Side-chain replacements in a minibinder for bacterial [ribosomal protein bS18]-alanine N-acetyltransferase

A leucine on one helix of the target, [ribosomal protein bS18]-alanine N-acetyltransferase, lay against a phenylalanine, a tyrosine and an alanine of the 70-residue starting binder. All structures and outcomes here were computed rather than measured, and real binding may differ.

Target sequence: MNDLDIRRLTYADLPQVIAIERRAFPTPWSLAMFVLELSKASGISLAATRDERLVGYLVCSRYDTVWHVMNVAVDDRLRRQGIASALLERLFELADRPSTQYTLEVRTSNDAAIRLYEGFGFRAAGRRRAYYHDNSEDALIMWRTAPERATA

Starting binder: DLKQAIIAMTDEEFEAYFQEQLRIFYEYFVELSLKHHGSTENPSAVRDYRAARQALIDFLRAVNAERLAQ

This is the structural model for those sequences.
Amino acid sequence: MNDLDIRRLTYADLPQVIAIERRAFPTPWSLAMFVLELSKASGISLAATRDERLVGYLVCSRYDTVWHVMNVAVDDRLRRQGIASALLERLFELADRPSTQYTLEVRTSNDAAIRLYEGFGFRAAGRRRAYYHDNSEDALIMWRTAPERATA
Amino acid sequence: DLKQAIIAMTDEEFEAYFQEQLRIFYEYFVELSLKHHGSTENPSAVRDYRAARQALIDFLRAVNAERLAQ
């Protein structure tokens, strides 16, 4: 069985998280950044596992009334298998209330991620010039508002 | 993996790594606090920072104990 399991991310996951993070991003988060995010009272961080192995993760923190999707990553060898979608679906299942808002930043060149987020109702709302330090790439700012009625 | 990389460090390398993680941790806290609260003095953010800093220290100490047992 190749079932995907989505659960809360834990400190014990961090060695595997760091391994995926370093392969997935040109400017990867450090151990310290993940520890801070997992320690926040107002956060939802999720692990995706397959056969008890970490295959992806999502980190989300709430500031005031808005959920910020801080980091989403999938093992680079397992992309395009719906893992990121499963993580986002679980986040919304846990956090959606009528009119709940979500925001994120994404590289303007990351067409795959932008399309993924658009499929979940995120829409472009602005741009941060030269946001990413490695190549001065702009960030696209995207927002999602939860539907007014919960549906199954 | 990260744990094995730490275990292989000398005492001097581990101390430098430890201090670097604390520095990154504080800088990240400041960045987030200014972005989201406009200040580094938000009480709930400061409480979260303190708890998380201790969690980071505890994690690194546990891995260091494994390093020293090698």

That leucine, target Leu36, belonged to a largely nonpolar stretch with target Leu31, Ala32, Met33 and Val35, which the binder's second and third helices covered. Each candidate was made from the working design, the best binder up to that point, and compared with it. All replacements were in the binder.

1. With threonine in place of Ala55, predicted affinity improved over the starting design. On the third helix, alanine had rested against target Tyr11. Threonine kept that contact and also reached target Val35, so its branched side chain probably filled a little spare room. Thr55 was carried forward.

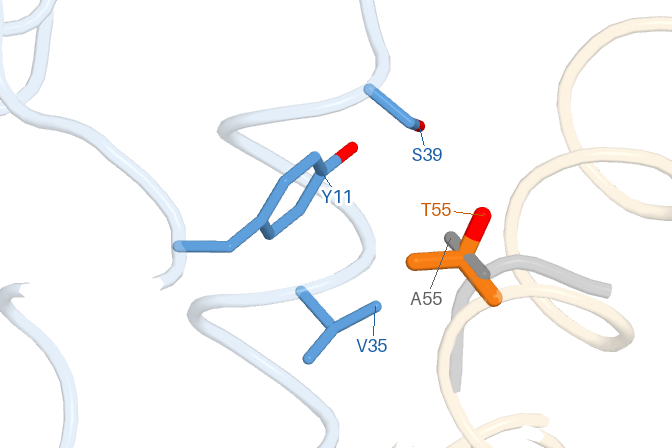
Threonine (orange) in place of Ala55 (gray), with target Tyr11, Val35 and Ser39 in blue. Throughout, dashed lines are the polar contacts of just the one model drawn; some don't hold up in repeat predictions, and the text doesn't count them.

2. The candidate with arginine in place of Gln21 was expected to bind far less avidly than the working design. Glutamine, on the second helix, had hydrogen-bonded to the backbone of target Ala32. The arginine candidate could not be placed reliably on the target, perhaps because a long, charged side chain could not reproduce that close approach.

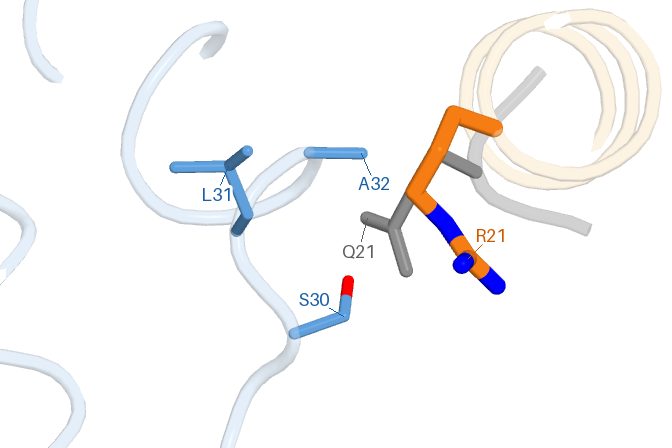
Arginine in place of Gln21, with target Ser30, Leu31 and Ala32.

3. When the binder carried glutamate in place of Ile24, glycine in place of Glu31 and isoleucine in place of Val63, its computed affinity fell. Ile24, on the second helix, had covered target Ser30, Ala32 and Met33. Glutamate only grazed the first two, and binder Gln21 lost its hydrogen bond. Binder positions 31 and 63 made no lasting target contact before or after. Lost nonpolar packing was a plausible cause, although glycine may also have loosened the helix.

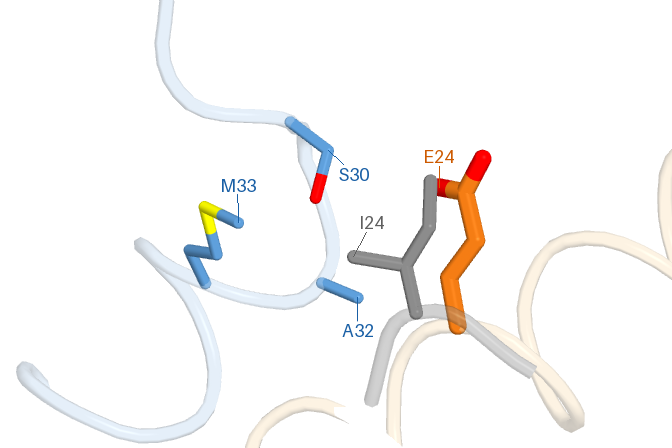
Glutamate in place of Ile24, with target Ser30, Ala32 and Met33.

4. Threonine in place of Tyr17, phenylalanine in place of Ile24 and tryptophan in place of Leu32 were together predicted to be strongly unfavorable. All three lay on the second helix, where Ile24 had packed closely, Tyr17 had brushed target Leu31, and Leu32 had lightly met several target residues, including Tyr63 and Met70. No dependable complex emerged. The larger rings may have crowded the interface, but their effects could not be separated.

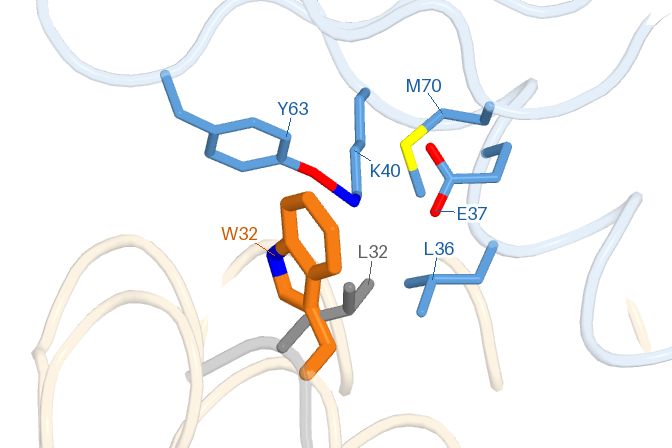
Tryptophan in place of Leu32, with target Leu36, Glu37, Lys40, Tyr63 and Met70.

5. Asparagine in place of Ala52 reduced modelled affinity. From the third helix, alanine's methyl group had met target Leu36, whereas asparagine lay against target Ser39. A larger, polar amide seemed a poor match for the space beside the leucine.

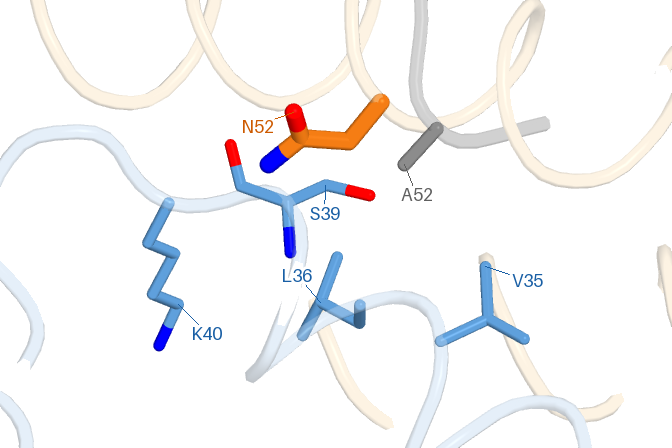
Asparagine in place of Ala52, with target Val35, Leu36, Ser39 and Lys40.

6. In predicted binding, tyrosine in place of Phe25, leucine in place of Phe29 and valine in place of Leu56 made the candidate far inferior to the working design. Phe25 had contacted target Ala32, Val35 and Leu36, Phe29 had skimmed target Leu36, and Leu56 had covered target Leu31, Ala32 and Val35. Changing all three around one nonpolar patch left no trustworthy bound arrangement, and no single replacement could be blamed.

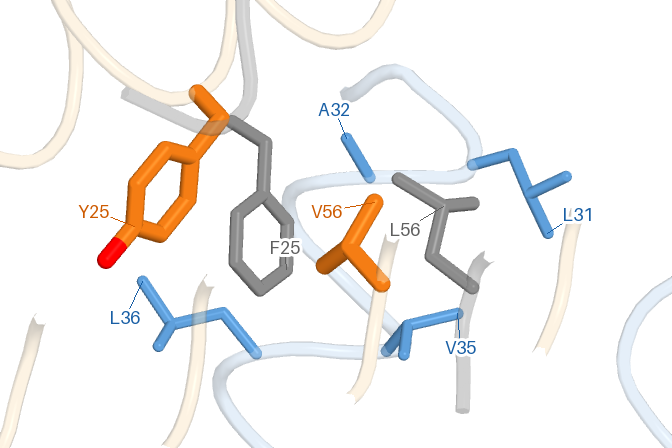
Valine in place of Leu56 and tyrosine in place of Phe25, with target Leu31, Ala32, Val35 and Leu36.

7. With alanine in place of Phe25, predicted affinity improved greatly over the working design. This second-helix position gave up its packing and only brushed target Ala32 and Leu36. Elsewhere, however, binder Gln21, Asp48 and Ala52 gained packing against target Ala32, Lys40 and Val35, respectively. The ring had probably kept the surrounding helices from settling onto the target. Ala25 was carried forward.

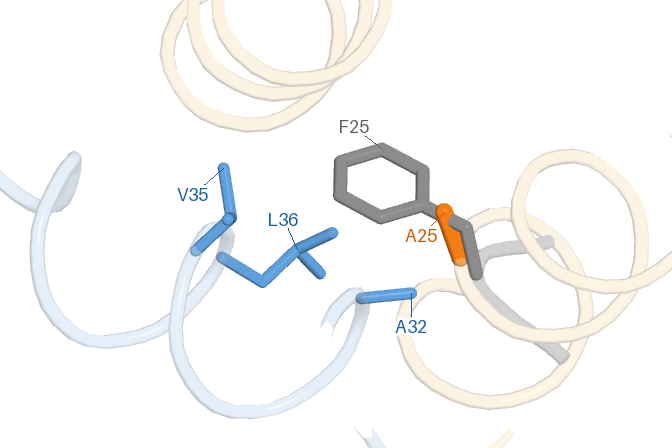
Alanine in place of Phe25, with target Ala32, Val35 and Leu36.

8. The candidate with tryptophan in place of Leu32, this time alone, was expected to bind much less avidly than the working design. Leucine had made only glancing contacts. Tryptophan pressed against target Lys40, Ser61, Tyr63 and Met70, and binder His36 gained a backbone hydrogen bond to target Tyr63. These added contacts did not explain the loss, though fitting the bulky indole may have introduced strain.

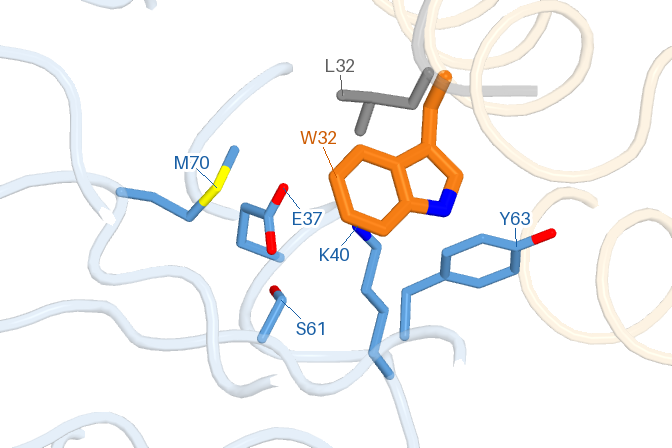
Tryptophan in place of Leu32, with target Glu37, Lys40, Ser61, Tyr63 and Met70.

9. When the binder carried tryptophan in place of Asp1, leucine in place of His36 and glutamine in place of Asp48, its computed affinity fell sharply. At the binder's first residue, faint contact with target Pro15 gave way to packing against target Ile18 and Arg22. Binder position 36 kept target Tyr63 but lost target His68. Position 48, now uncharged, scarcely met target Lys40, and binder Ala52 lost target Val35. These losses apparently outweighed the gains.

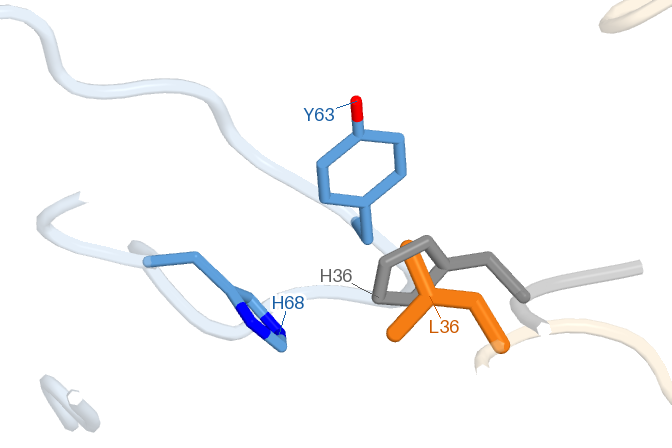
Leucine in place of His36, with target Tyr63 and His68.

10. Tyrosine in place of His37 had no appreciable effect on predicted binding. Late in the second helix, histidine had just reached target Tyr63, and tyrosine lay more fully against it. The closer contact brought no evident benefit, so His37 stayed.

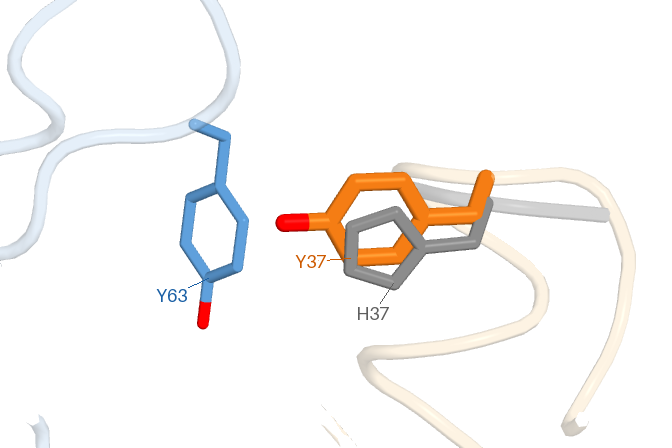
Tyrosine in place of His37, with target Tyr63.

11. Threonine in place of His36 greatly reduced modelled affinity. Histidine had reached from the second helix to both Tyr63 and His68 on the target's strands. Threonine kept only the tyrosine, and a new contact between binder Phe59 and target Pro15 did not compensate. Leucine had lost the same partner in candidate 9, suggesting that the flat, polar imidazole was suited to spanning the pair.

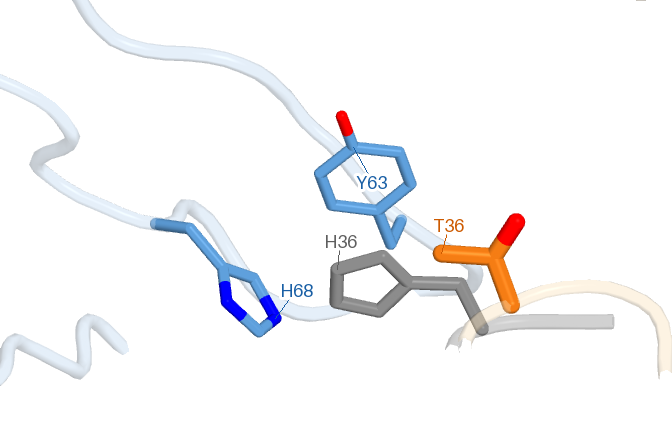
Threonine in place of His36, with target Tyr63 and His68.

12. In predicted binding, methionine in place of Asp1, valine in place of Gln21 and tryptophan in place of Ala52 left the candidate far inferior to the working design. Its position on the target was too uncertain to assign contacts. Asp1 had been peripheral, but valine could not supply glutamine's side-chain hydrogen bond to target Ala32, and tryptophan was probably too large for alanine's place against target Val35 and Leu36. Either might have sufficed.

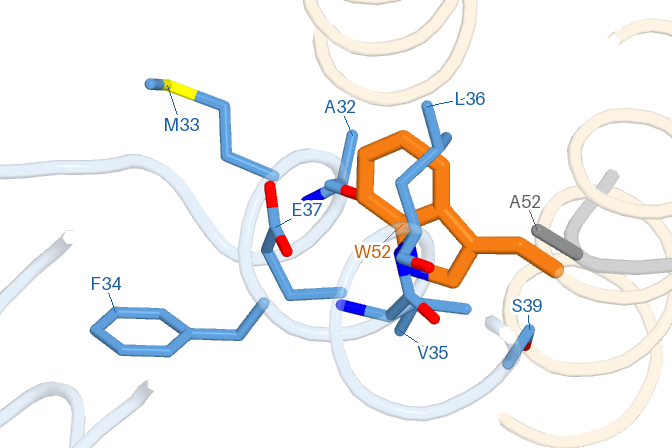
Tryptophan in place of Ala52, laid onto the earlier design's pose, with target residues including Val35, Leu36 and Ser39.

13. With methionine in place of Tyr28, predicted affinity was greatly diminished versus the working design. Both side chains reached from the second helix to target Met33, Leu36 and Glu37, but only tyrosine hydrogen-bonded to the glutamate. The hydroxyl, perhaps helped by the rigid ring, appeared to provide something that flexible nonpolar packing could not.

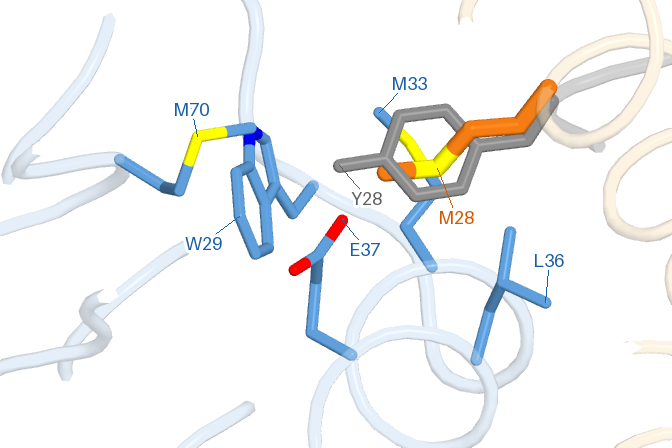
Methionine in place of Tyr28, with target Trp29, Met33, Leu36, Glu37 and Met70.

14. The candidate with glutamate in place of Ala5, glycine in place of Ala52 and tyrosine in place of Phe59 was expected to bind more avidly than the working design. On the first helix, Ala5 had lacked a steady partner, while glutamate formed a salt bridge with target Arg22. Gly52 only skimmed target Val35, Leu36 and Ser39, and Tyr59 kept phenylalanine's contact with target Leu31. Binder Ala25 and Leu32 gained packing against target Leu36 and Met70, respectively, and binder Lys35 gained a hydrogen bond to target Tyr131. The charge pair or a closer fit may have helped, but no replacement was isolated. All three were carried forward.

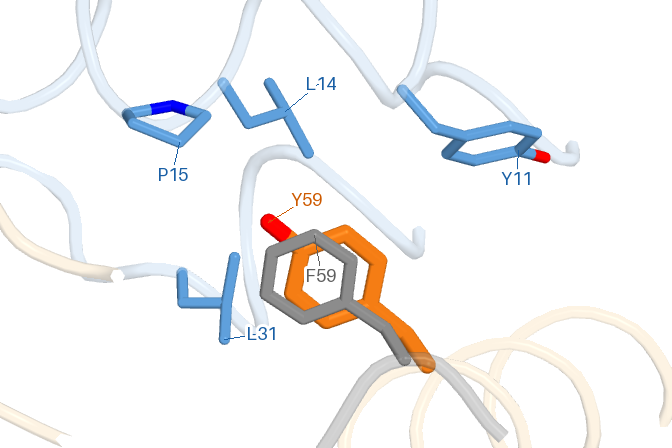
Tyrosine in place of Phe59, with target Tyr11, Leu14, Pro15 and Leu31.

15. When the binder carried tyrosine in place of Leu2, its computed affinity held about steady. This first-helix position kept its contact with target Leu31 and added target Pro15 and Ile18. Covering more surface there seemed to offer little, and Leu2 stayed.

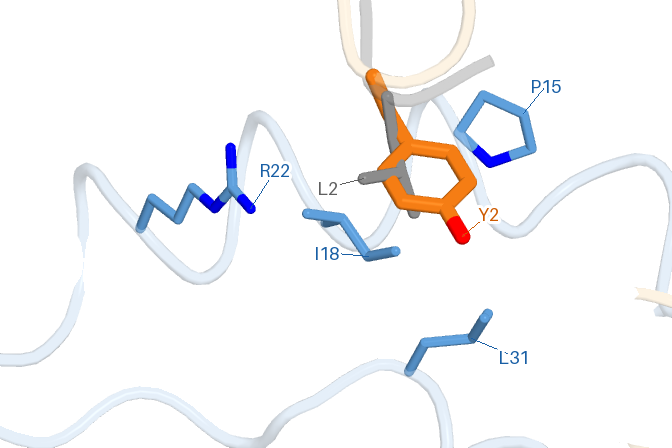
Tyrosine in place of Leu2, with target Pro15, Ile18, Arg22 and Leu31.

16. Isoleucine in place of Leu60 was predicted to have essentially no effect. Both isomers lay against target Leu31 from the third helix, so the branching of the side chain appeared unimportant. Leu60 was kept.

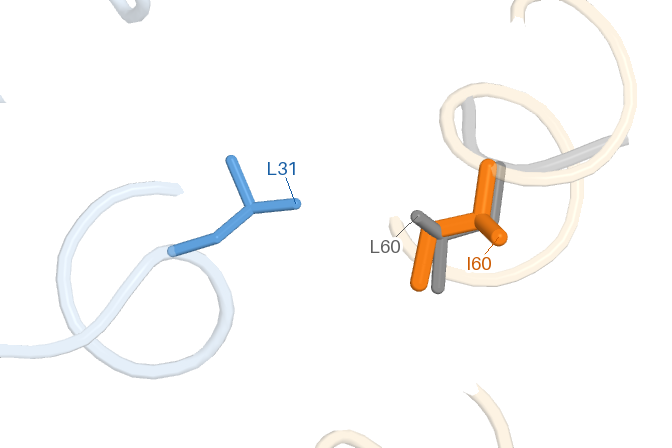
Isoleucine in place of Leu60, with target Leu31.

17. Asparagine in place of Tyr59 was roughly neutral for modelled affinity. Tyrosine had rested on target Leu31, whereas asparagine only grazed target Tyr11, and binder Leu60 also lost target Leu31. This part of the third helix therefore seemed to contribute little. Tyr59 remained.

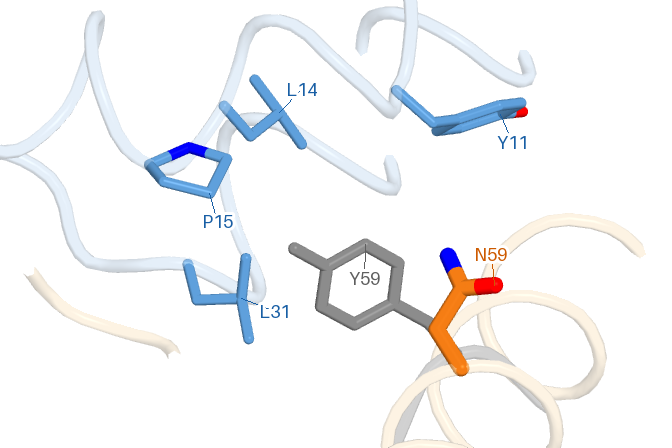
Asparagine in place of Tyr59, with target Tyr11, Leu14, Pro15 and Leu31.

The best design overall was candidate 14, which differed from the start by Glu5, Ala25, Gly52, Thr55 and Tyr59. It was predicted to bind far better than the starting binder, and its interface was modelled with confidence.

Final binder: DLKQEIIAMTDEEFEAYFQEQLRIAYEYFVELSLKHHGSTENPSAVRDYRAGRQTLIDYLRAVNAERLAQ

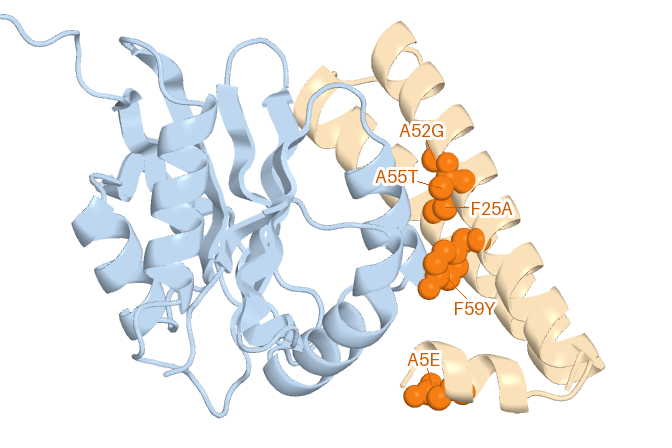
The final complex, with the target in pale blue, the binder in pale orange and the side chains that differ from the start as orange spheres.

The predictions favored a binder that fitted closely over the target helix from Leu31 to Glu37. The clearest anchors were binder Tyr28, with its ring and its hydrogen bond to target Glu37, and binder His36, spanning target Tyr63 and His68 on the nearby strands. They also favored glutamine at binder position 21, whose amide met the backbone of target Ala32. Nonpolar binder Ile24 and Leu56 covered the central patch, although they were changed only alongside other residues.

Near target Val35 and Leu36, the predictions preferred small binder residues: alanine at 25, glycine or alanine at 52, and threonine at 55. A glutamate at binder position 5, facing target Arg22, belonged to a favorable combination, while positions 2, 37, 59 and 60 tolerated the alternatives tried. They disfavored large rings at binder positions 25 and 32, asparagine at 52, arginine at 21, and the loss of either Tyr28 or His36. Added contact alone was a poor guide to predicted affinity, which seemed to depend more on letting the helices settle together.